# A helical minibinder against BtsR

The target was the transcriptional regulatory protein BtsR from Bacteroidota, possibly represented by only one domain. Its binding site was a largely helical surface of aromatic and aliphatic side chains, bordered by polar ones.

Target sequence: MKALIIEDEGAARRRLESFVNDHSDLDLIGSASSGSEAIKLIDSTDSDILLMDIQLKDMTSFEVLNEIKEEYKGTIIFITAYNHFAVKAFEVFALDYVLKPYSEERLFQAVNRSLKHRNPPTKEMYAILESLHFPNKICIPEGKTSHLFENDQIEWIKADGYYCEIHTVEGTMRLIRILLKEVHHLLPDNFIRISRSVVLNKKFVSSFRSDTSETTFVLKSGKEFIGKKSYYNP

Starting binder, 82 residues: SNDRTMTKEQQDLLKDLLAEIDEAIAELKKNGADPKDIKELEDLVKRIRSTSYSEKLKIFYLLFKLVFLVERVMKEVAEMNQ

A model of the two together, with the target as the first chain:
């Protein structure tokens, strides 16, 4: 089994390298000390197993897995400082893990368990995990691609058939193949659905006025949207 | 798309985990956790339980949001009670 190690802390990385080198079933073919190095390493090699720290100095390992050219088909073992419940959530979705601090025995057991179960998560799942680590970031999946935004970058979103128009405060627009209902599930609480076709970022609402059935929202940019009270949900 | 429905094994593991989290929430209430945090935890559990198993990605999002919040609240309560 050809192994890669992705770990930014030098002593921890050398400990993992020593572990892999001591096991006859694993062949260490490279290691990376940053997420950007990891992307290049994974894309340029043919590995069977990744040993990845979740938090790297420049990005998370979830972002690494989202940015590589192809979905990783081998076994992934996450090394994490998360507690009991997060670890069990990983188990629900067949994500393999080793909790820090780890013993050689626990790392060995995790590797052996992982070699028996090959059901890697999708890039969509990794993009979601990335968005949850950075509460100011929003990840919108589109097939095998994930679109990252800052929370305060998105001004409003409009449904257009099977697509959503993501309108930014800079005046740019990205068209993403996703239903408005689905994207709304991925958005923080400052995004409100005001109609069948429109979601607003409350941060950019400057004023609103209501009557019996409608509310007019005025954005700081001067744009106006009419919301229906049947969709408006505080 | 890849299998959008949770397997029976995943469903069973999820049910067991949510039962453990219900117990943790009850303990956090007893130990003085912020009522706003408790309400958010309870709302997330309710949303997961009301989500169809055919919406695997939605359950994935809600579950990880829940467990990260439980971890944060548990740490805060532990620090408060030391």

All structures and binding outcomes here were estimated by computation, and none was measured.

Initially, binder helix 3 lay along the target's Phe85, Ala89, Phe93, Ile128 and Leu129, while helix 1 flanked it at target His84, Lys88 and Val92. Each design added mutations to the incumbent, the best design up to that point, and was compared with it.

## The central hydrophobic surface

The first design placed arginine at Gln10, methionine at Leu57, arginine at Leu63 and leucine at Phe64 of the binder. It was predicted to bind far less strongly, and no reliable pose emerged. Leu63 and Phe64 had rested against the target's Ala89 and neighbouring phenylalanines. Burying a charge there while removing a ring was plausibly costly, although no mutation could be blamed individually.

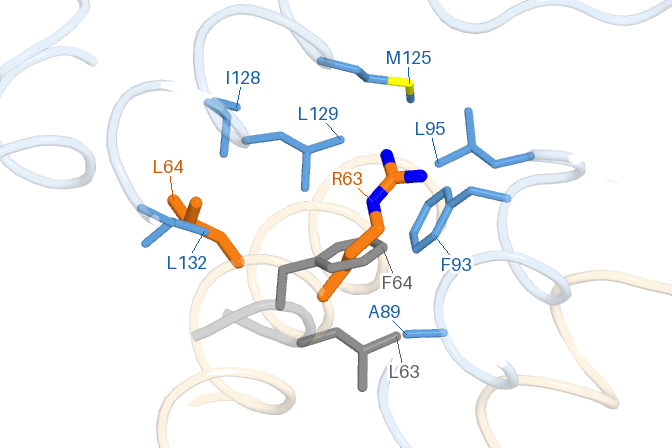
Leucine at 64 and arginine at 63, laid onto the earlier pose near target Ala89, Phe93 and Leu129, with old side chains gray, new ones orange and target residues blue. Here and below, any dashes link polar atoms that lie close in one sampled model; a bond that most other predictions lack is treated as absent in the text.

The next design had lysine in place of Leu13, aspartate in place of Lys58, tryptophan in place of Phe60 and aspartate in place of Glu71. Predicted engagement improved, and it became the incumbent. Trp60 kept the phenylalanine's hydrophobic partners, reached target Pro121 and hydrogen-bonded to the backbone of Met125. Asp58 formed a salt bridge with target Lys181 and a hydrogen bond with His185. Asp71 gained a hydrogen bond to target Asn83, while Lys13 still lay against Val92. Any of these could have contributed.

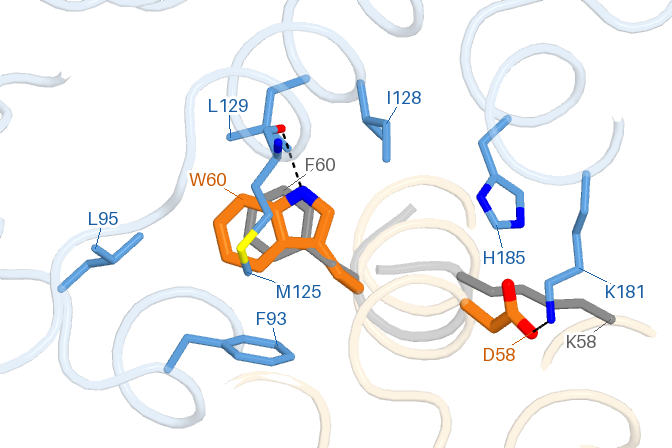
Tryptophan at 60 and aspartate at 58, with target Phe93, Met125, Lys181 and His185.

## The interface margins and the amino terminus

With glutamine in place of Lys13 and arginine in place of Glu20, the modelled complex formed far less readily, and the binder found no dependable position. Glu20 had made a salt bridge with the target's Lys88. Arginine presumably turned attraction into repulsion, though its effect was not separated from that of the glutamine.

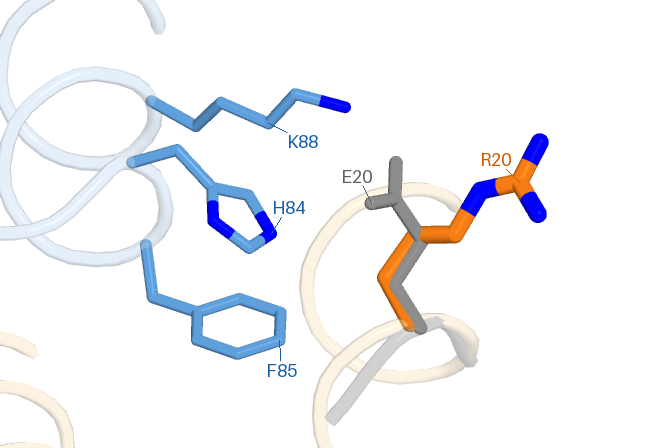
Arginine at 20, laid onto the earlier pose beside target His84, Phe85 and Lys88.

A design with leucine in place of Phe68 was markedly inferior to the incumbent in predicted binding. The binder's ring had spanned target Tyr82, Ala86, Leu129, Leu132 and His133, whereas leucine touched only Leu132. Hydrophobicity alone seemed insufficient without the breadth of an aromatic ring.

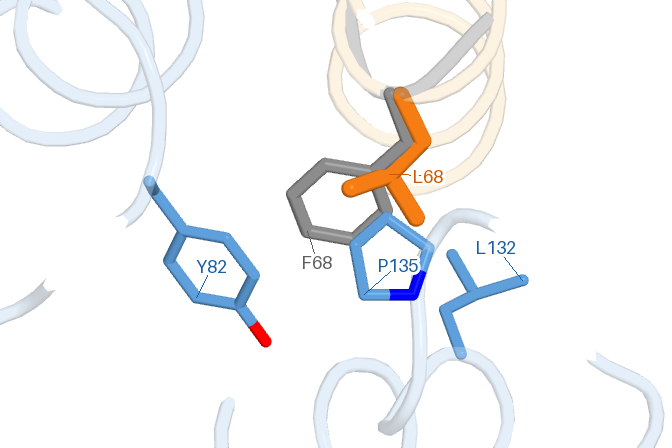
Leucine at 68, with the old binder laid onto the new pose near target Tyr82, Leu132 and Pro135.

With leucine in place of Asp71, the binder was expected to hold the target much more loosely, and its pose became uncertain. Aspartate had hydrogen-bonded to the target's Asn83. Leucine has a similar shape but no polar side-chain atoms, so the loss suggested a need for polar recognition here.

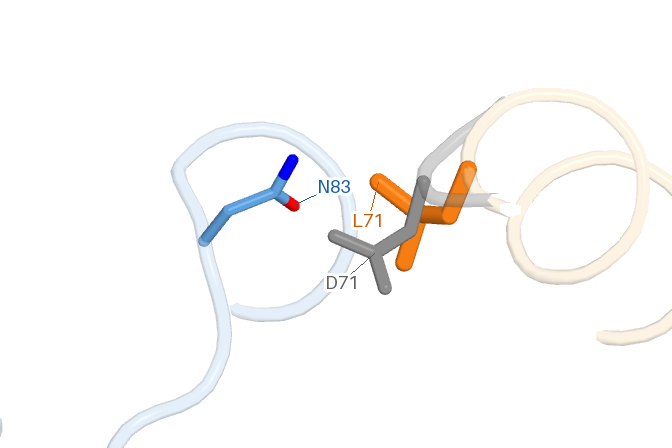
Leucine in place of Asp71, beside target Asn83.

Histidine in place of Asn2 brought a predicted gain in binding and was carried forward in a new incumbent. Neither side chain touched the target consistently from this amino-terminal loop, so the contacts did not explain the gain.

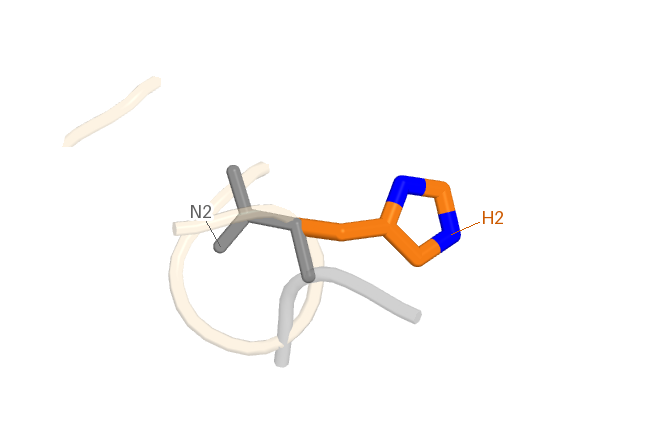
Histidine in place of Asn2, with no target residue near enough to be drawn.

Restoring phenylalanine in place of Trp60 and glutamate in place of Asp71 probably weakened binding, according to the prediction. The smaller ring lost target Pro121 and could not donate a hydrogen bond to the Met125 backbone. The longer acid still touched target Asn83 but no longer hydrogen-bonded to it. This supported Trp60 and Asp71 as a pair, without distinguishing their contributions.

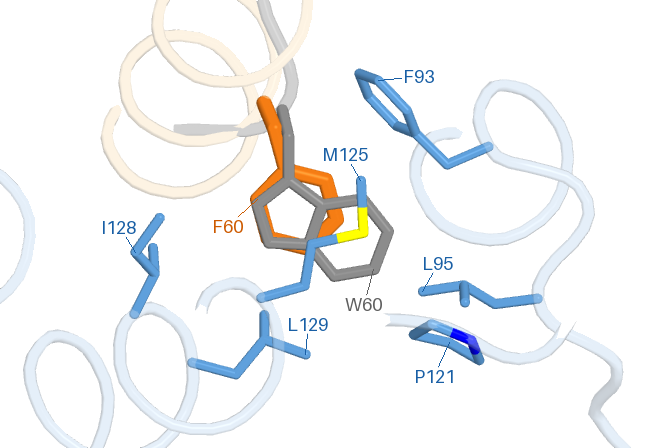
Phenylalanine in place of Trp60, among target Phe93, Leu95, Pro121 and Met125.

## The surface from Phe85 to Phe93

Valine in place of Leu14, together with methionine in place of Leu17, reduced predicted engagement. Val14 settled against the target's Val92, which leucine had only grazed, and Met17 retained target Lys88 and Ala89. However, binder Glu20 lost its hydrogen bond to target His84, and Leu63 lost touch with Val92. Other contacts appeared, but the rearranged helices apparently fitted less well overall.

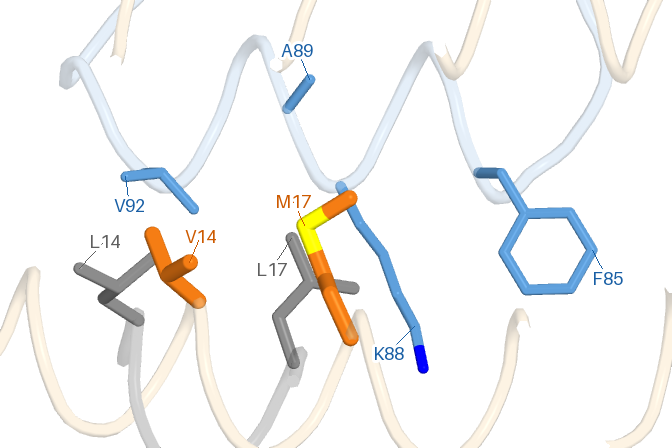
Methionine at 17 and valine at 14, with target Phe85, Lys88, Ala89 and Val92.

With alanine in place of Val70, the modelled complex formed about as readily, and the incumbent stayed. Valine had leaned on the target's Phe85, which alanine did not steadily reach. That contact seemed dispensable, perhaps because other binder residues also covered the ring.

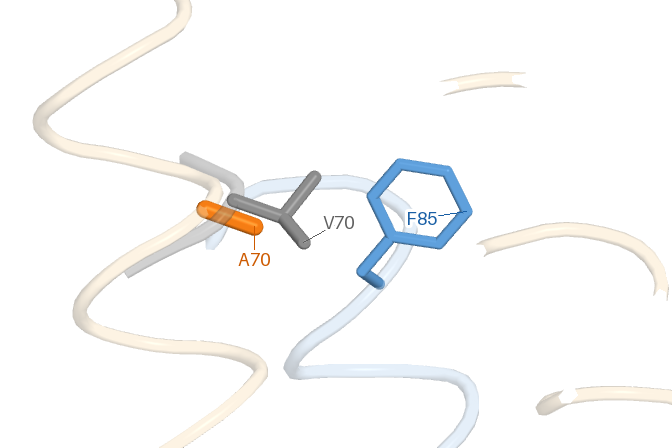
Alanine in place of Val70, beside target Phe85.

The design with valine in place of Lys13 proved inferior in computed binding. Both residues touched the target's Val92, so direct contacts offered little explanation, although binder Phe68 lost target Ala86. Valine's branched side chain is poorly suited to helices and may have unsettled helix 1.

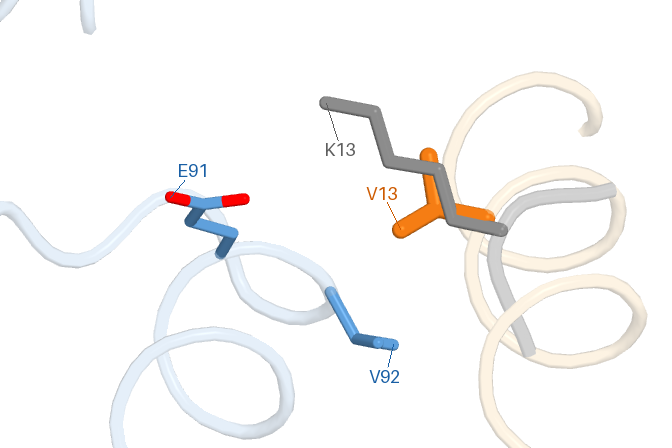
Valine in place of Lys13, near target Glu91 and Val92.

After methionine replaced Leu17 and phenylalanine replaced Leu63, the binder was predicted to hold on far more loosely. Met17 exchanged target Ala89 for Phe85, while Phe63 exchanged target Val92 for Phe93. Binder Lys56 lost its own contact with Phe93. The added ring may have crowded this region, but methionine at 17 had also featured in an earlier loss.

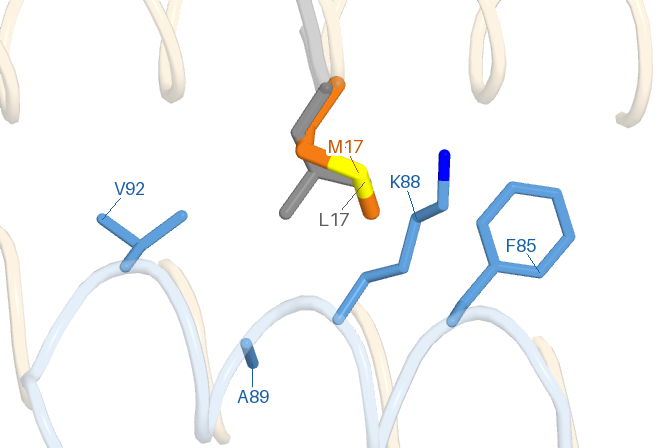
Methionine in place of Leu17, with target Phe85, Lys88, Ala89 and Val92.

Tyrosine in place of Lys56 and threonine in place of Leu63 produced a predicted gain, and this design became the incumbent. Tyr56 kept the target's Phe93 and added Met125, a sulfur-containing partner well suited to an aromatic ring. Thr63 left target Ala89 and Val92 for Phe93. Binder Arg4 also engaged target Met125 and the Pro120 backbone, although Asp71 lost its hydrogen bond to Asn83. A smaller residue at 63 may have let the surfaces settle together, but neither mutation was tested alone.

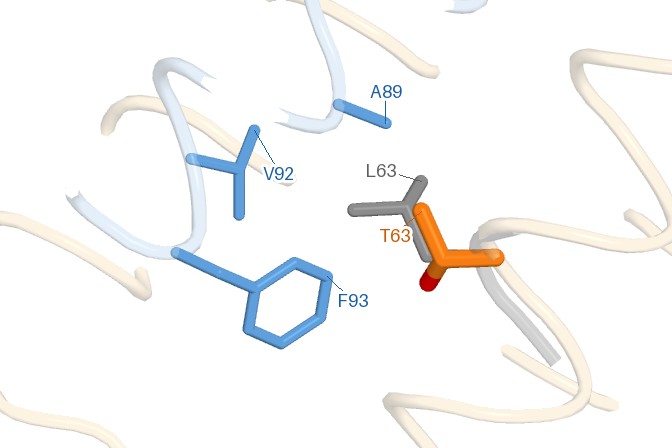
Threonine in place of Leu63, near target Ala89, Val92 and Phe93.

## The aromatic face and start of helix 3

The design with isoleucine in place of Leu14 and tyrosine in place of Phe64 was predicted to bind less strongly. Ile14 still only brushed the target's Val92, which binder Leu17 no longer touched. Tyr64 retained target Ala89, Phe90, Phe93 and Leu129. Burying a hydroxyl among these nonpolar groups was a possible cost, though the unchanged partners left the cause unresolved.

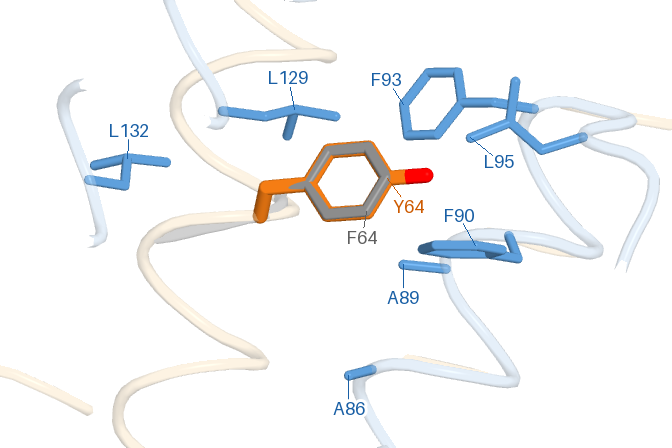
Tyrosine in place of Phe64, among target Ala89, Phe90, Phe93 and Leu129.

Phenylalanine in place of Tyr56 and methionine in place of Asp58 left predicted engagement comparable, and the incumbent was retained. Phe56 kept target Phe93 and Met125, suggesting that the hydroxyl mattered little. Met58 gave up the salt bridge to target Lys181 and the hydrogen bond to His185, but lay against His185 and Leu186. Nonpolar contact may have compensated for the polar bonds.

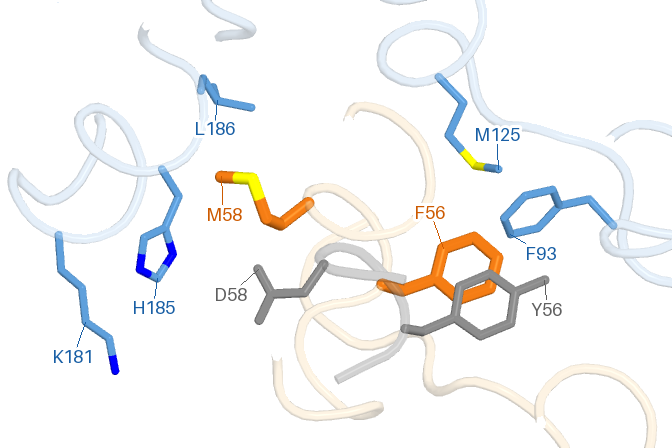
Phenylalanine at 56 and methionine at 58, with target Phe93, Met125, Lys181, His185 and Leu186.

With isoleucine in place of Leu57 and alanine in place of Met74, the modelled complex formed about as readily, and neither mutation was kept. Ile57 traded target Glu124, Ile128 and His185 for Met125, while Ala74 fell short of Phe85. Both positions appeared tolerant.

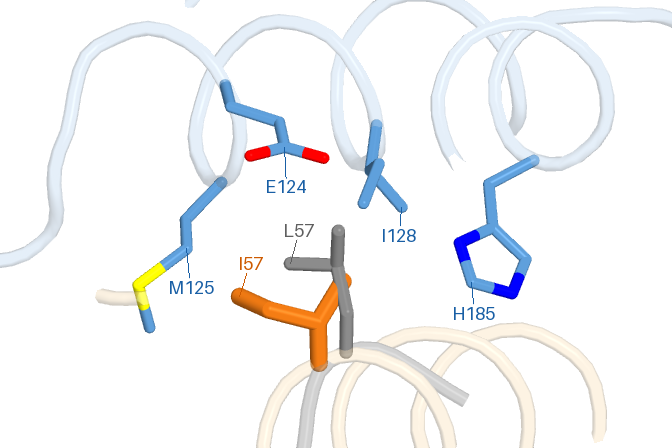
Isoleucine in place of Leu57, near target Glu124, Met125, Ile128 and His185.

## What the site favored

The best design overall was the one that introduced Tyr56 and Thr63, and it also carried His2, Lys13, Asp58, Trp60 and Asp71. It was predicted to bind far better than the starting binder, with a confidently modelled interface.

Final binder: SHDRTMTKEQQDKLKDLLAEIDEAIAELKKNGADPKDIKELEDLVKRIRSTSYSEYLDIWYLTFKLVFLVDRVMKEVAEMNQ

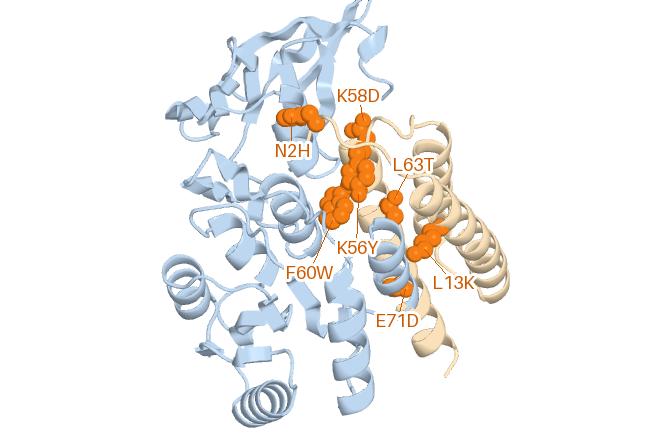
The whole final complex, with the target pale blue, the binder pale orange and side chains that differ from the start as orange spheres.

The predictions favored an aromatic face on binder helix 3: tryptophan at 60, phenylalanine at 64 and 68, and a ring at 56 paired with a small residue at 63. Together these covered the target's hydrophobic surface from Ala86 and Phe93 to Met125 and Leu132. Of these preferences, only that for Phe68 was tested alone.

At the margins, they favored aspartate at binder position 71, which in the final model hydrogen-bonded to the backbone of target Phe85 and Ala86, and retention of Glu20 opposite target Lys88. Lysine was preferred to valine at 13. Histidine was favored at 2, and reached target Glu182 in the final model. Binder positions 57, 58, 70 and 74 allowed some latitude.

The clearest mutations to avoid were leucine at 68 or 71. Arginine at 20, bulk or charge at 63, leucine or tyrosine at 64, methionine at 17 and branching next to the backbone at 14 also accompanied predicted losses, but always alongside other mutations.